# Replacements in a minibinder against a Moritella viscosa Ig domain protein

Our target was the Ig domain protein, group 2 domain protein, from Moritella viscosa.

Target sequence: MRKIIILCSLIILGCNDDSSTKSVEAKDILSIKITHENIAGSPTAKIASDSSLLFNAIAYYKNNSKMDITKEVNWVTSDPAVATVSKTGLAKGITEGITTIMAKYGAIDSNGISLSVTGLPRFH

Starting minibinder: SEAAVREFFRYLDEQLRHVHRNTVGLEPDELEERMRAQRASDRNLFEHFVRQQREEGASEEELRRVLLEFRRRVREAFARIRRASQ

The two are predicted to dock like this:
Amino acid sequence: MRKIIILCSLIILGCNDDSSTKSVEAKDILSIKITHENIAGSPTAKIASDSSLLFNAIAYYKNNSKMDITKEVNWVTSDPAVATVSKTGLAKGITEGITTIMAKYGAIDSNGISLSVTGLPRFH
Amino acid sequence: SEAAVREFFRYLDEQLRHVHRNTVGLEPDELEERMRAQRASDRNLFEHFVRQQREEGASEEELRRVLLEFRRRVREAFARIRRASQ
Repeated sequence: MRKIIILCSLIILGCNDDSSTKSVEAKDILSIKITHENIAGSPTAKIASDSSLLFNAIAYYKNNSKMDITKEVNWVTSDPAVATVSKTGLAKGITEGITTIMAKYGAIDSNGISLSVTGLPRFH
Repeated sequence: SEAAVREFFRYLDEQLRHVHRNTVGLEPDELEERMRAQRASDRNLFEHFVRQQREEGASEEELRRVLLEFRRRVREAFARIRRASQ
């Protein structure tokens, strides 16, 4: 089943013949919010080393539209020795520690999510 | 020990349930990338558990039984996840 995403209207009705002006304003990103699906809305996440966590990026536009831009943003980790993040938003824990995951698009930075990487548990 | 094995599989099942919830609605290529990443993580987790159990004196026969159950659970979880994506 595909994700149901509220489509960012790249085209507002009645403006295709002058799309350059309308598209620039309609496509101006106001903010970017990233989320991770193991805890909805949390500013923090935790994974074990060598585990992965998928992040998504949603752009909010001036015209009140929003769009999933997960594959379009530049994904950044503050400490790649702790965790890496791929172009598709897939973070992978490397070494115990804490890093901040963010998405960047042009001059707009998303919120940061604190990703804690832990060692693998012992089982008793 | 039997308790450690039960705790390991409880942990594994919880991780796989989280993957299931987090993969709902992914496109096929995104799903396969996520599943590949999860398979690697599951293997690392299992190898970690086996090392711990060997240090604690588990026999290779016991570890083979755990391996078979590990493979079964991962296979079933991945099948459930793929079915939910249809």

Every structure and every effect on binding described here was computed rather than measured.

## 1. Binder position 13

We began with glutamate in place of Asp13, a residue in the binder's first helix that had no steady contact with the target. Predicted binding after this replacement remained comparable. Glutamate made no lasting contact either, so the same charge on a longer side chain probably had nothing to reach. The starting design stayed the running best.

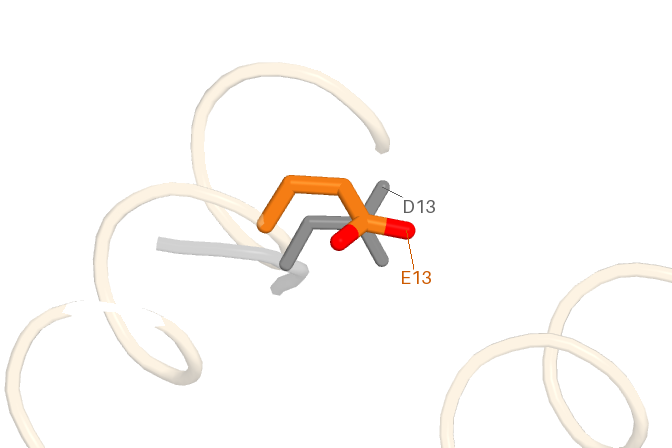
Glutamate in place of Asp13, with no target residue near enough to draw; close-ups show the old side chain in gray, the new in orange and target residues in blue. Each close-up shows one of several predicted models, with close polar atoms joined by dashes; only those that persist from model to model count as bonds in the text.

## 2. Binder positions 18 and 41

Next came tryptophan in place of His18 and asparagine in place of Ser41. His18 had no steady partner, while Ser41, in the second helix, hydrogen-bonded to the backbone of the target's Asp50.

Here predicted binding went sharply downward, and the pair was dropped. The model could no longer place the binder reliably. Either larger side chain might have crowded the interface, but we could not tell which.

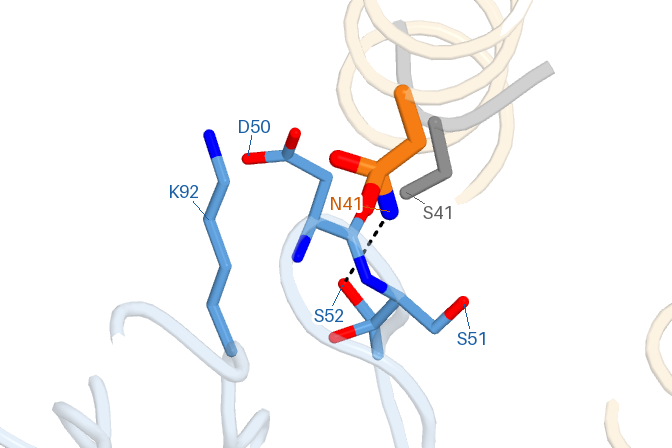
Asparagine in place of Ser41, with the target's Asp50, Ser51, Ser52 and Lys92.

## 3. Binder position 7

This step put glutamine in place of Glu7, which lay against the target's Phe123 and hydrogen-bonded to the backbone of its last residue, His124. For predicted binding, the replacement was inconsequential. Glutamine preserved both interactions, suggesting that they needed a polar group but not a charge. The running best kept glutamate.

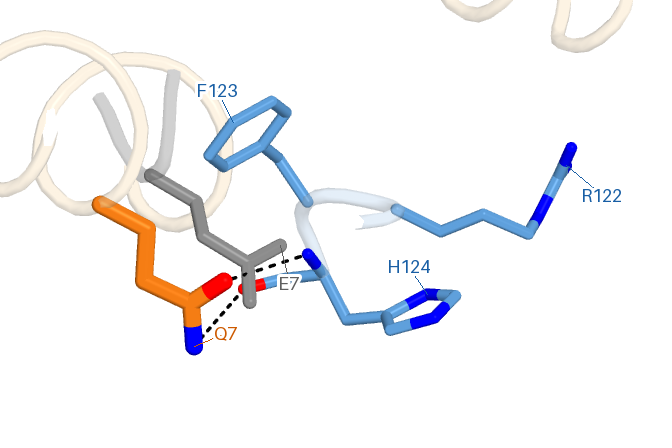
Glutamine in place of Glu7, with the target's Arg122, Phe123 and His124.

## 4. Binder positions 25 and 33

Now we had leucine in place of Gly25 and glutamine in place of Glu33. Gly25, in the loop between the helices, had no regular contact; Glu33 rested on the target's Thr88 and hydrogen-bonded to it.

The pair rendered the binder neither more nor less potent in the prediction, and was not kept. Leucine found no partner, and glutamine only grazed Thr88. The binder's Arg34 gained a salt bridge to the target's Glu37, which may have offset a modest loss.

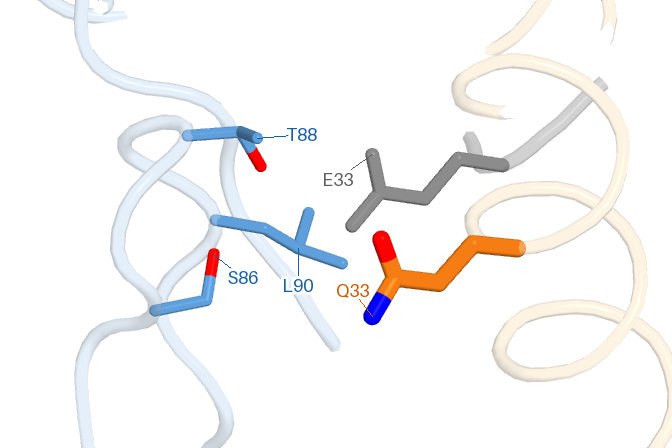
Glutamine in place of Glu33, with the target's Ser86, Thr88 and Leu90.

## 5. Binder positions 7 and 34

Then came serine in place of Glu7 and tyrosine in place of Arg34. Glu7 held the target's Phe123 and His124, and Arg34, in the second helix, hydrogen-bonded to the backbone of the target's Ser52.

Computed binding deteriorated, so both were left behind. Serine still touched Phe123, and tyrosine settled against the target's Leu54 and Leu90, but both backbone hydrogen bonds were gone. New polar contacts elsewhere apparently did not compensate, though neither replacement could be blamed alone.

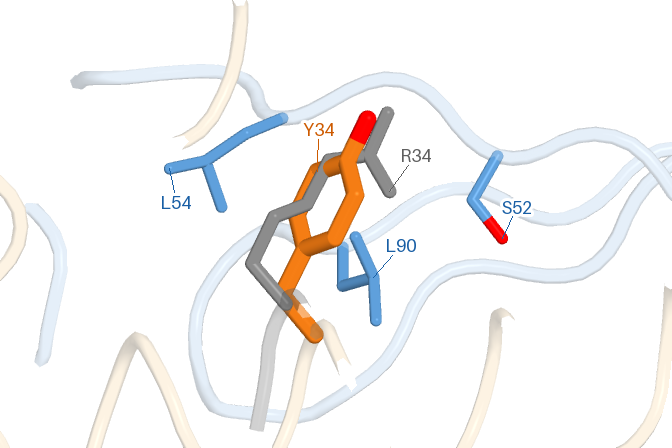
Tyrosine in place of Arg34, with the target's Ser52, Leu54 and Leu90.

## 6. Binder position 30

Consider glutamine in place of Glu30. This glutamate, early in the second helix, leaned on the target's Lys71 and formed a salt bridge with it. The predicted direction for binding was upward, and this design became the running best.

Glutamine hydrogen-bonded to the backbone of the target's Thr88. Elsewhere, the binder's His18 and Arg34 engaged the target's Glu37, and Glu33 bonded to the target's Ser86. An amide can donate hydrogen bonds as well as accept them, which may have suited this loop. With the binder's Asp29 already pairing with Lys71, a second acid was perhaps redundant.

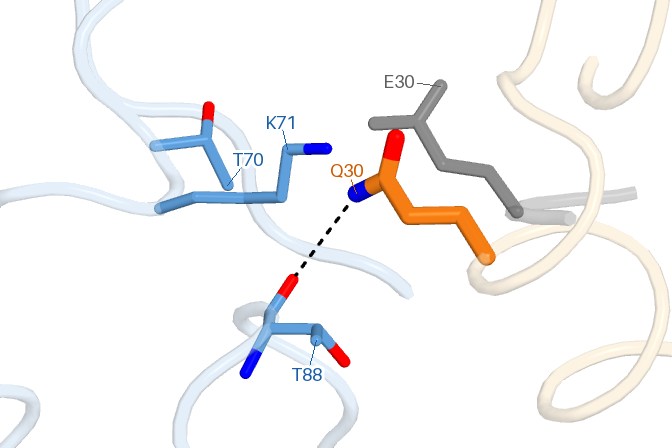
Glutamine in place of Glu30, with the target's Thr70, Lys71 and Thr88.

## 7. Binder positions 18 and 22

This step combined serine in place of His18 with glutamine in place of Asn22. Both first-helix residues touched the target's Glu37, and His18 also bonded to its backbone. For predicted binding, the pair was greatly beneficial, and it joined Gln30 in the running best.

Serine merely brushed the target's Asn38. Glutamine reached a target strand, lying against Leu53 and hydrogen-bonding to the backbone of Leu54. The binder's Arg21 settled on Glu37, while Arg34 left Glu37 for the backbone of Ser52. A closer fit along that strand was a plausible explanation, but this step could not divide the credit.

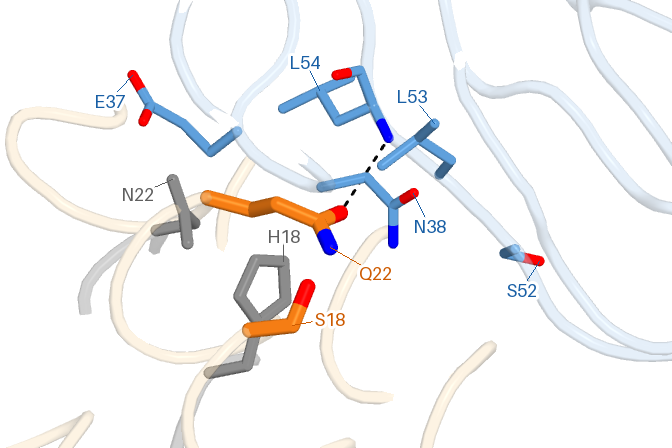
Glutamine in place of Asn22 and serine in place of His18, with the target's Glu37, Asn38, Ser52, Leu53 and Leu54.

## 8. Binder positions 29 and 45

Next were tryptophan in place of Asp29 and aspartate in place of Leu45, both in the second helix. Asp29 formed a salt bridge with the target's Lys71, and Leu45 sat against the target's Phe123.

The pair rendered the binder far less potent in the prediction and was discarded. No dependable binding arrangement emerged. Burying a charge beside an aromatic ring is usually costly, and the bulky tryptophan could also have contributed.

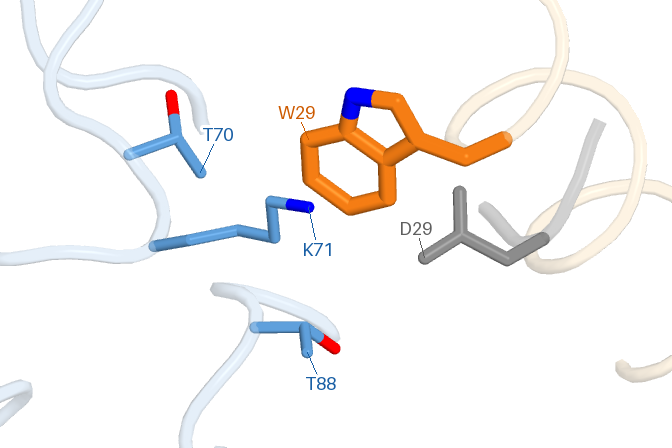
Tryptophan in place of Asp29, with the target's Thr70, Lys71 and Thr88.

## 9. Binder position 29

Here the only change was tyrosine in place of Asp29, the partner of the target's Lys71. Modelled binding deteriorated, and aspartate stayed. The ring lay against the target's Lys71 and Thr88, but the salt bridge disappeared and the binder's Glu33 no longer rested on Thr88. The aromatic bulk may have disturbed its neighbour's fit.

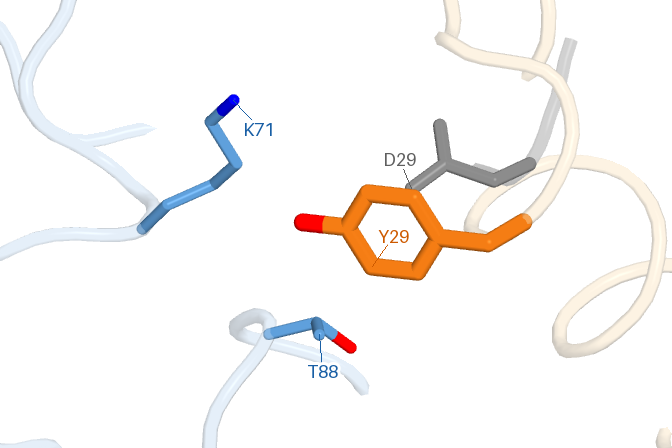
Tyrosine in place of Asp29, with the target's Lys71 and Thr88.

## 10. Binder positions 8 and 52

We then had lysine in place of Phe8 and methionine in place of Gln52. Phe8 pressed on the target's Phe123 from the first helix. From the second, Gln52 touched the target's Arg122 and bonded to the backbone of Phe123.

Predicted binding headed steeply downward, and neither was retained. The complex was too uncertain to read contacts from. Lysine brought charge to a hydrophobic cluster, and methionine lacked the amide for that hydrogen bond; either could have been responsible.

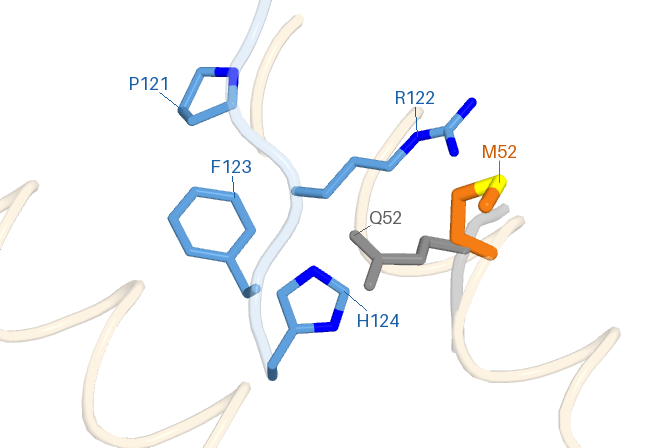
Methionine in place of Gln52, laid onto the earlier design's pose, with the target's Pro121, Arg122, Phe123 and His124.

## 11. Binder positions 7 and 33

This step shortened two acids, with aspartate in place of Glu7 and of Glu33. Glu7 contacted the target's Phe123 and His124; Glu33 bonded to the target's Thr88 and touched Leu90.

For computed binding, the pair was inconsequential, and the running best stood. Asp7 kept the hydrogen bond to the His124 backbone, while Asp33 lost steady contact altogether. As in step 4, the bond from position 33 to Thr88 looked dispensable.

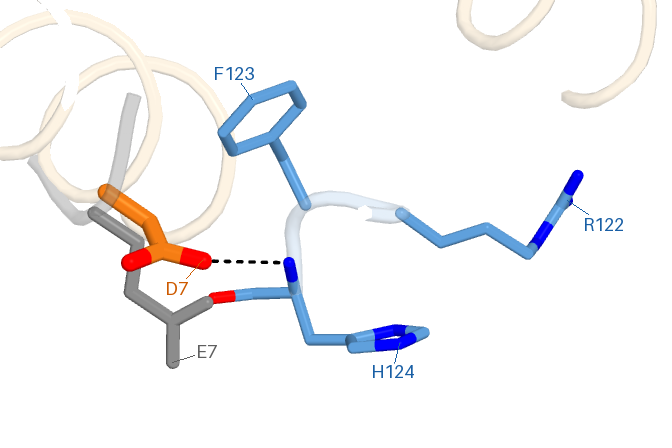
Aspartate in place of Glu7, with the target's Arg122, Phe123 and His124.

## 12. Binder positions 7 and 22

Now came serine in place of Glu7 and asparagine in place of Gln22. The old residues bonded to the target's backbone at His124 and Leu54, respectively.

The pair rendered the binder less potent by prediction and was set aside. Serine touched only Phe123. Asparagine moved to the target's Glu37, and the binder's Arg34 followed, giving up its bond to Ser52. The lost backbone bonds offered a possible reason, without singling out either position.

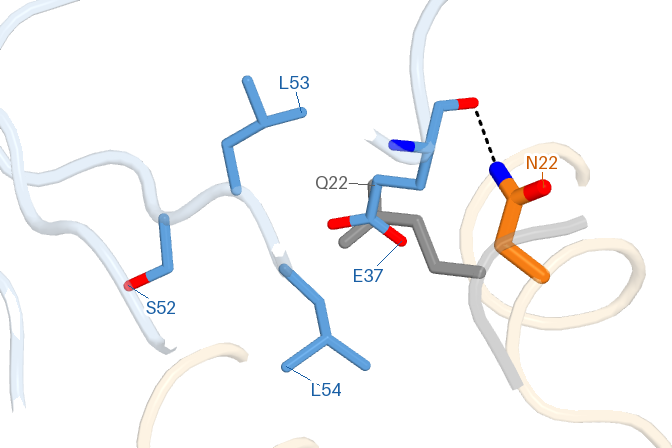
Asparagine in place of Gln22, with the target's Glu37, Ser52, Leu53 and Leu54.

## 13. Binder position 8

Take arginine in place of Phe8, whose ring met the target's Phe123. Predicted binding deteriorated severely, so phenylalanine remained.

Arginine still touched Phe123, but the surrounding contacts shifted: the binder's Leu45 slid from Phe123 to Pro121, and Gln52 stopped leaning on Arg122. A flexible, charged side chain was probably a poor substitute for the ring in this hydrophobic cluster. Lysine could have had the same problem in step 10.

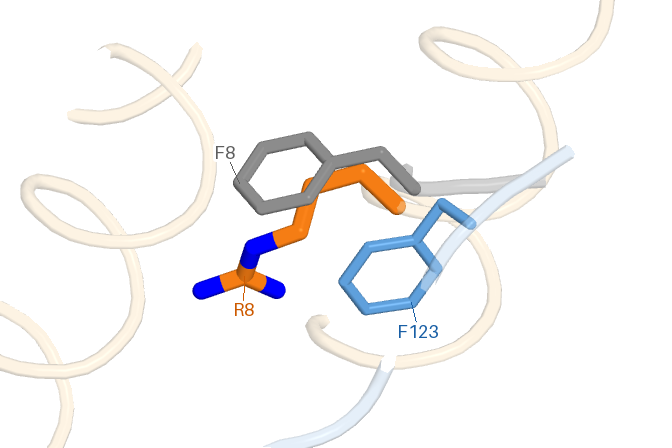
Arginine in place of Phe8, with the target's Phe123.

## 14. Binder positions 22 and 26

Next we had leucine in place of Gln22 and valine in place of Leu26. Gln22 engaged the target's Leu53 and Leu54, and Leu26 touched Leu54 from the binder's loop.

Predicted binding moved in neither direction, and the pair was not adopted. Leucine turned to the target's Glu37, while valine stayed on Leu54. The binder's Gln30 picked up contacts with Leu54 and the Thr88 backbone, perhaps making up for the hydrogen bond lost at position 22.

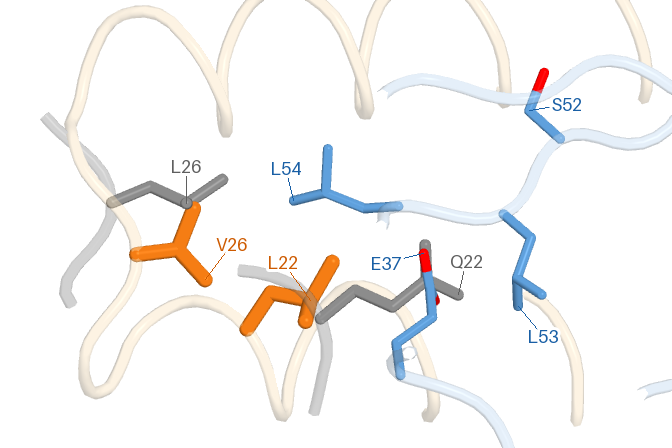
Leucine in place of Gln22 and valine in place of Leu26, with the target's Glu37, Ser52, Leu53 and Leu54.

## 15. Binder position 22

This time, asparagine in place of Gln22 came alone, changing the residue that met the target's Leu53 and Leu54. For predicted binding it was harmful, and glutamine stayed.

Asparagine bonded to the backbone of the target's Glu37, and the binder's Arg21 no longer lay against that residue. This supported a share for glutamine in the gain of step 7, and showed that step 12 could have declined without serine. Losing the strand contact was not a full explanation, however, since the leucine variant had lost it too.

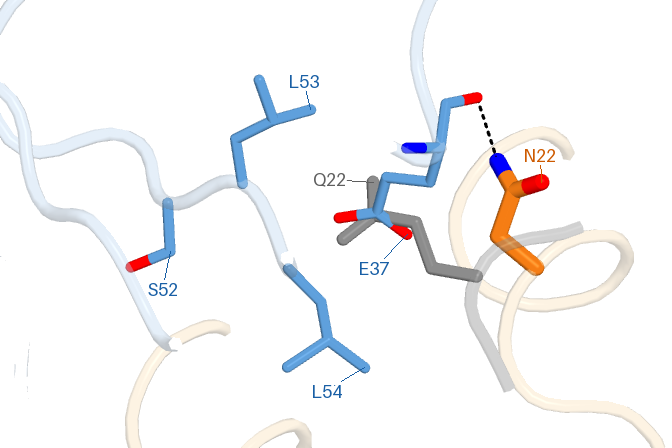
Asparagine alone in place of Gln22, with the target's Glu37, Ser52, Leu53 and Leu54.

## 16. Binder positions 4 and 29

Then came methionine in place of Ala4 and leucine in place of Asp29. Ala4 touched the target's Phe123 and His124, and Asp29 paired with the target's Lys71.

Computed binding remained comparable, leaving the running best unchanged. Methionine touched only His124, and leucine had no steady partner. The binder's Glu27 took over the salt bridge to Lys71, which may explain why Asp29 could be spared here but not in step 9.

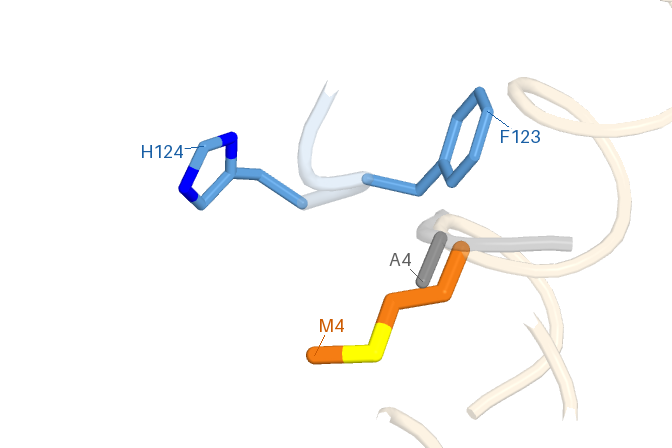
Methionine in place of Ala4, with the target's Phe123 and His124.

## 17. Binder position 48

Here we had methionine in place of His48, a second-helix residue that rested on the target's Leu120 and bonded to the backbone of Pro121. The predicted trend in binding was flat, and histidine was retained. Methionine lay against both Leu120 and Pro121, so hydrophobic contact apparently could stand in for the hydrogen bond.

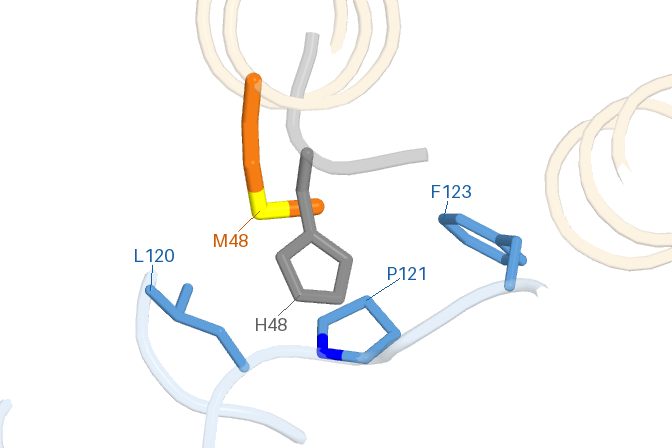
Methionine in place of His48, with the target's Leu120, Pro121 and Phe123.

## 18. Binder positions 21 and 52

This step paired alanine in place of Arg21 with arginine in place of Gln52. Arg21 touched the target's Glu37 and bonded to its backbone; Gln52 met the target's Arg122 and the Phe123 backbone.

For predicted binding, the pair was very harmful, and it was rejected. Alanine hardly reached Glu37, and the new arginine put positive charge next to Arg122. Both repulsion and lost hydrogen bonds were plausible causes, and we could not separate them.

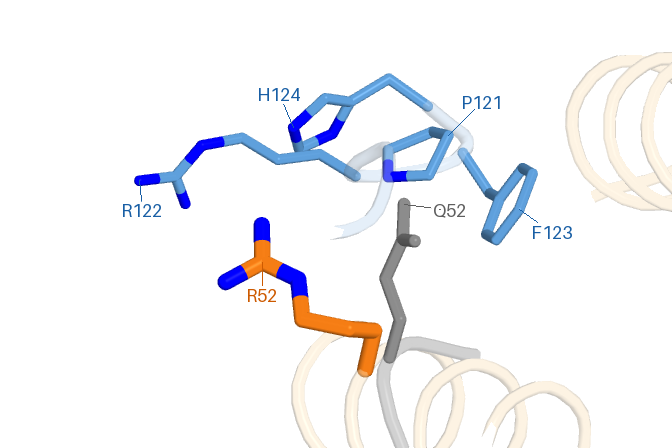
Arginine in place of Gln52, with the target's Pro121, Arg122, Phe123 and His124.

## What the target wanted

The best design overall came from step 7 and carried Ser18, Gln22 and Gln30. Its interface was confidently modelled, and its predicted binding was far better than the starting design's.

Final minibinder: SEAAVREFFRYLDEQLRSVHRQTVGLEPDQLEERMRAQRASDRNLFEHFVRQQREEGASEEELRRVLLEFRRRVREAFARIRRASQ

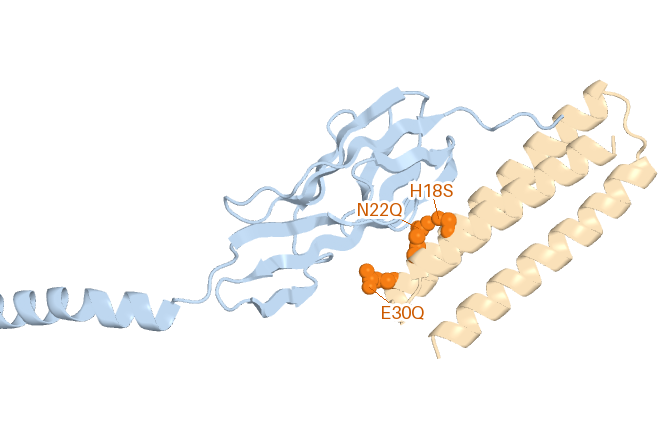
The final complex, with the target in pale blue, the binder in pale orange and side chains that differ from the start as orange spheres.

The predictions favored a largely hydrophobic surround for the target's Phe123, supplied by the binder's Phe8, Tyr11, Leu45 and Phe49. Phe8 had the most direct support. Around that cluster, they favored retaining Gln52 and a backbone-bonding side chain at position 7, where glutamate, glutamine and aspartate all served. Position 48 accepted histidine or methionine.

Along the target's strand from Asp50 to Leu54, the favored design offered hydrogen bonds to the backbone from Ser41, Arg34 and Gln22, with Arg21 and a small Ser18 facing the neighbouring Glu37 loop. Near the target's Lys71, the predictions preferred neutral glutamine at binder position 30, with an acid nearby for the salt bridge. Position 33 was forgiving.

They argued against arginine at binder position 8, asparagine at 22 and tyrosine at 29. With less certainty, because these came only in pairs, they also discouraged serine at 7, lysine at 8, aspartate at 45 and arginine at 52, beside the target's own Arg122.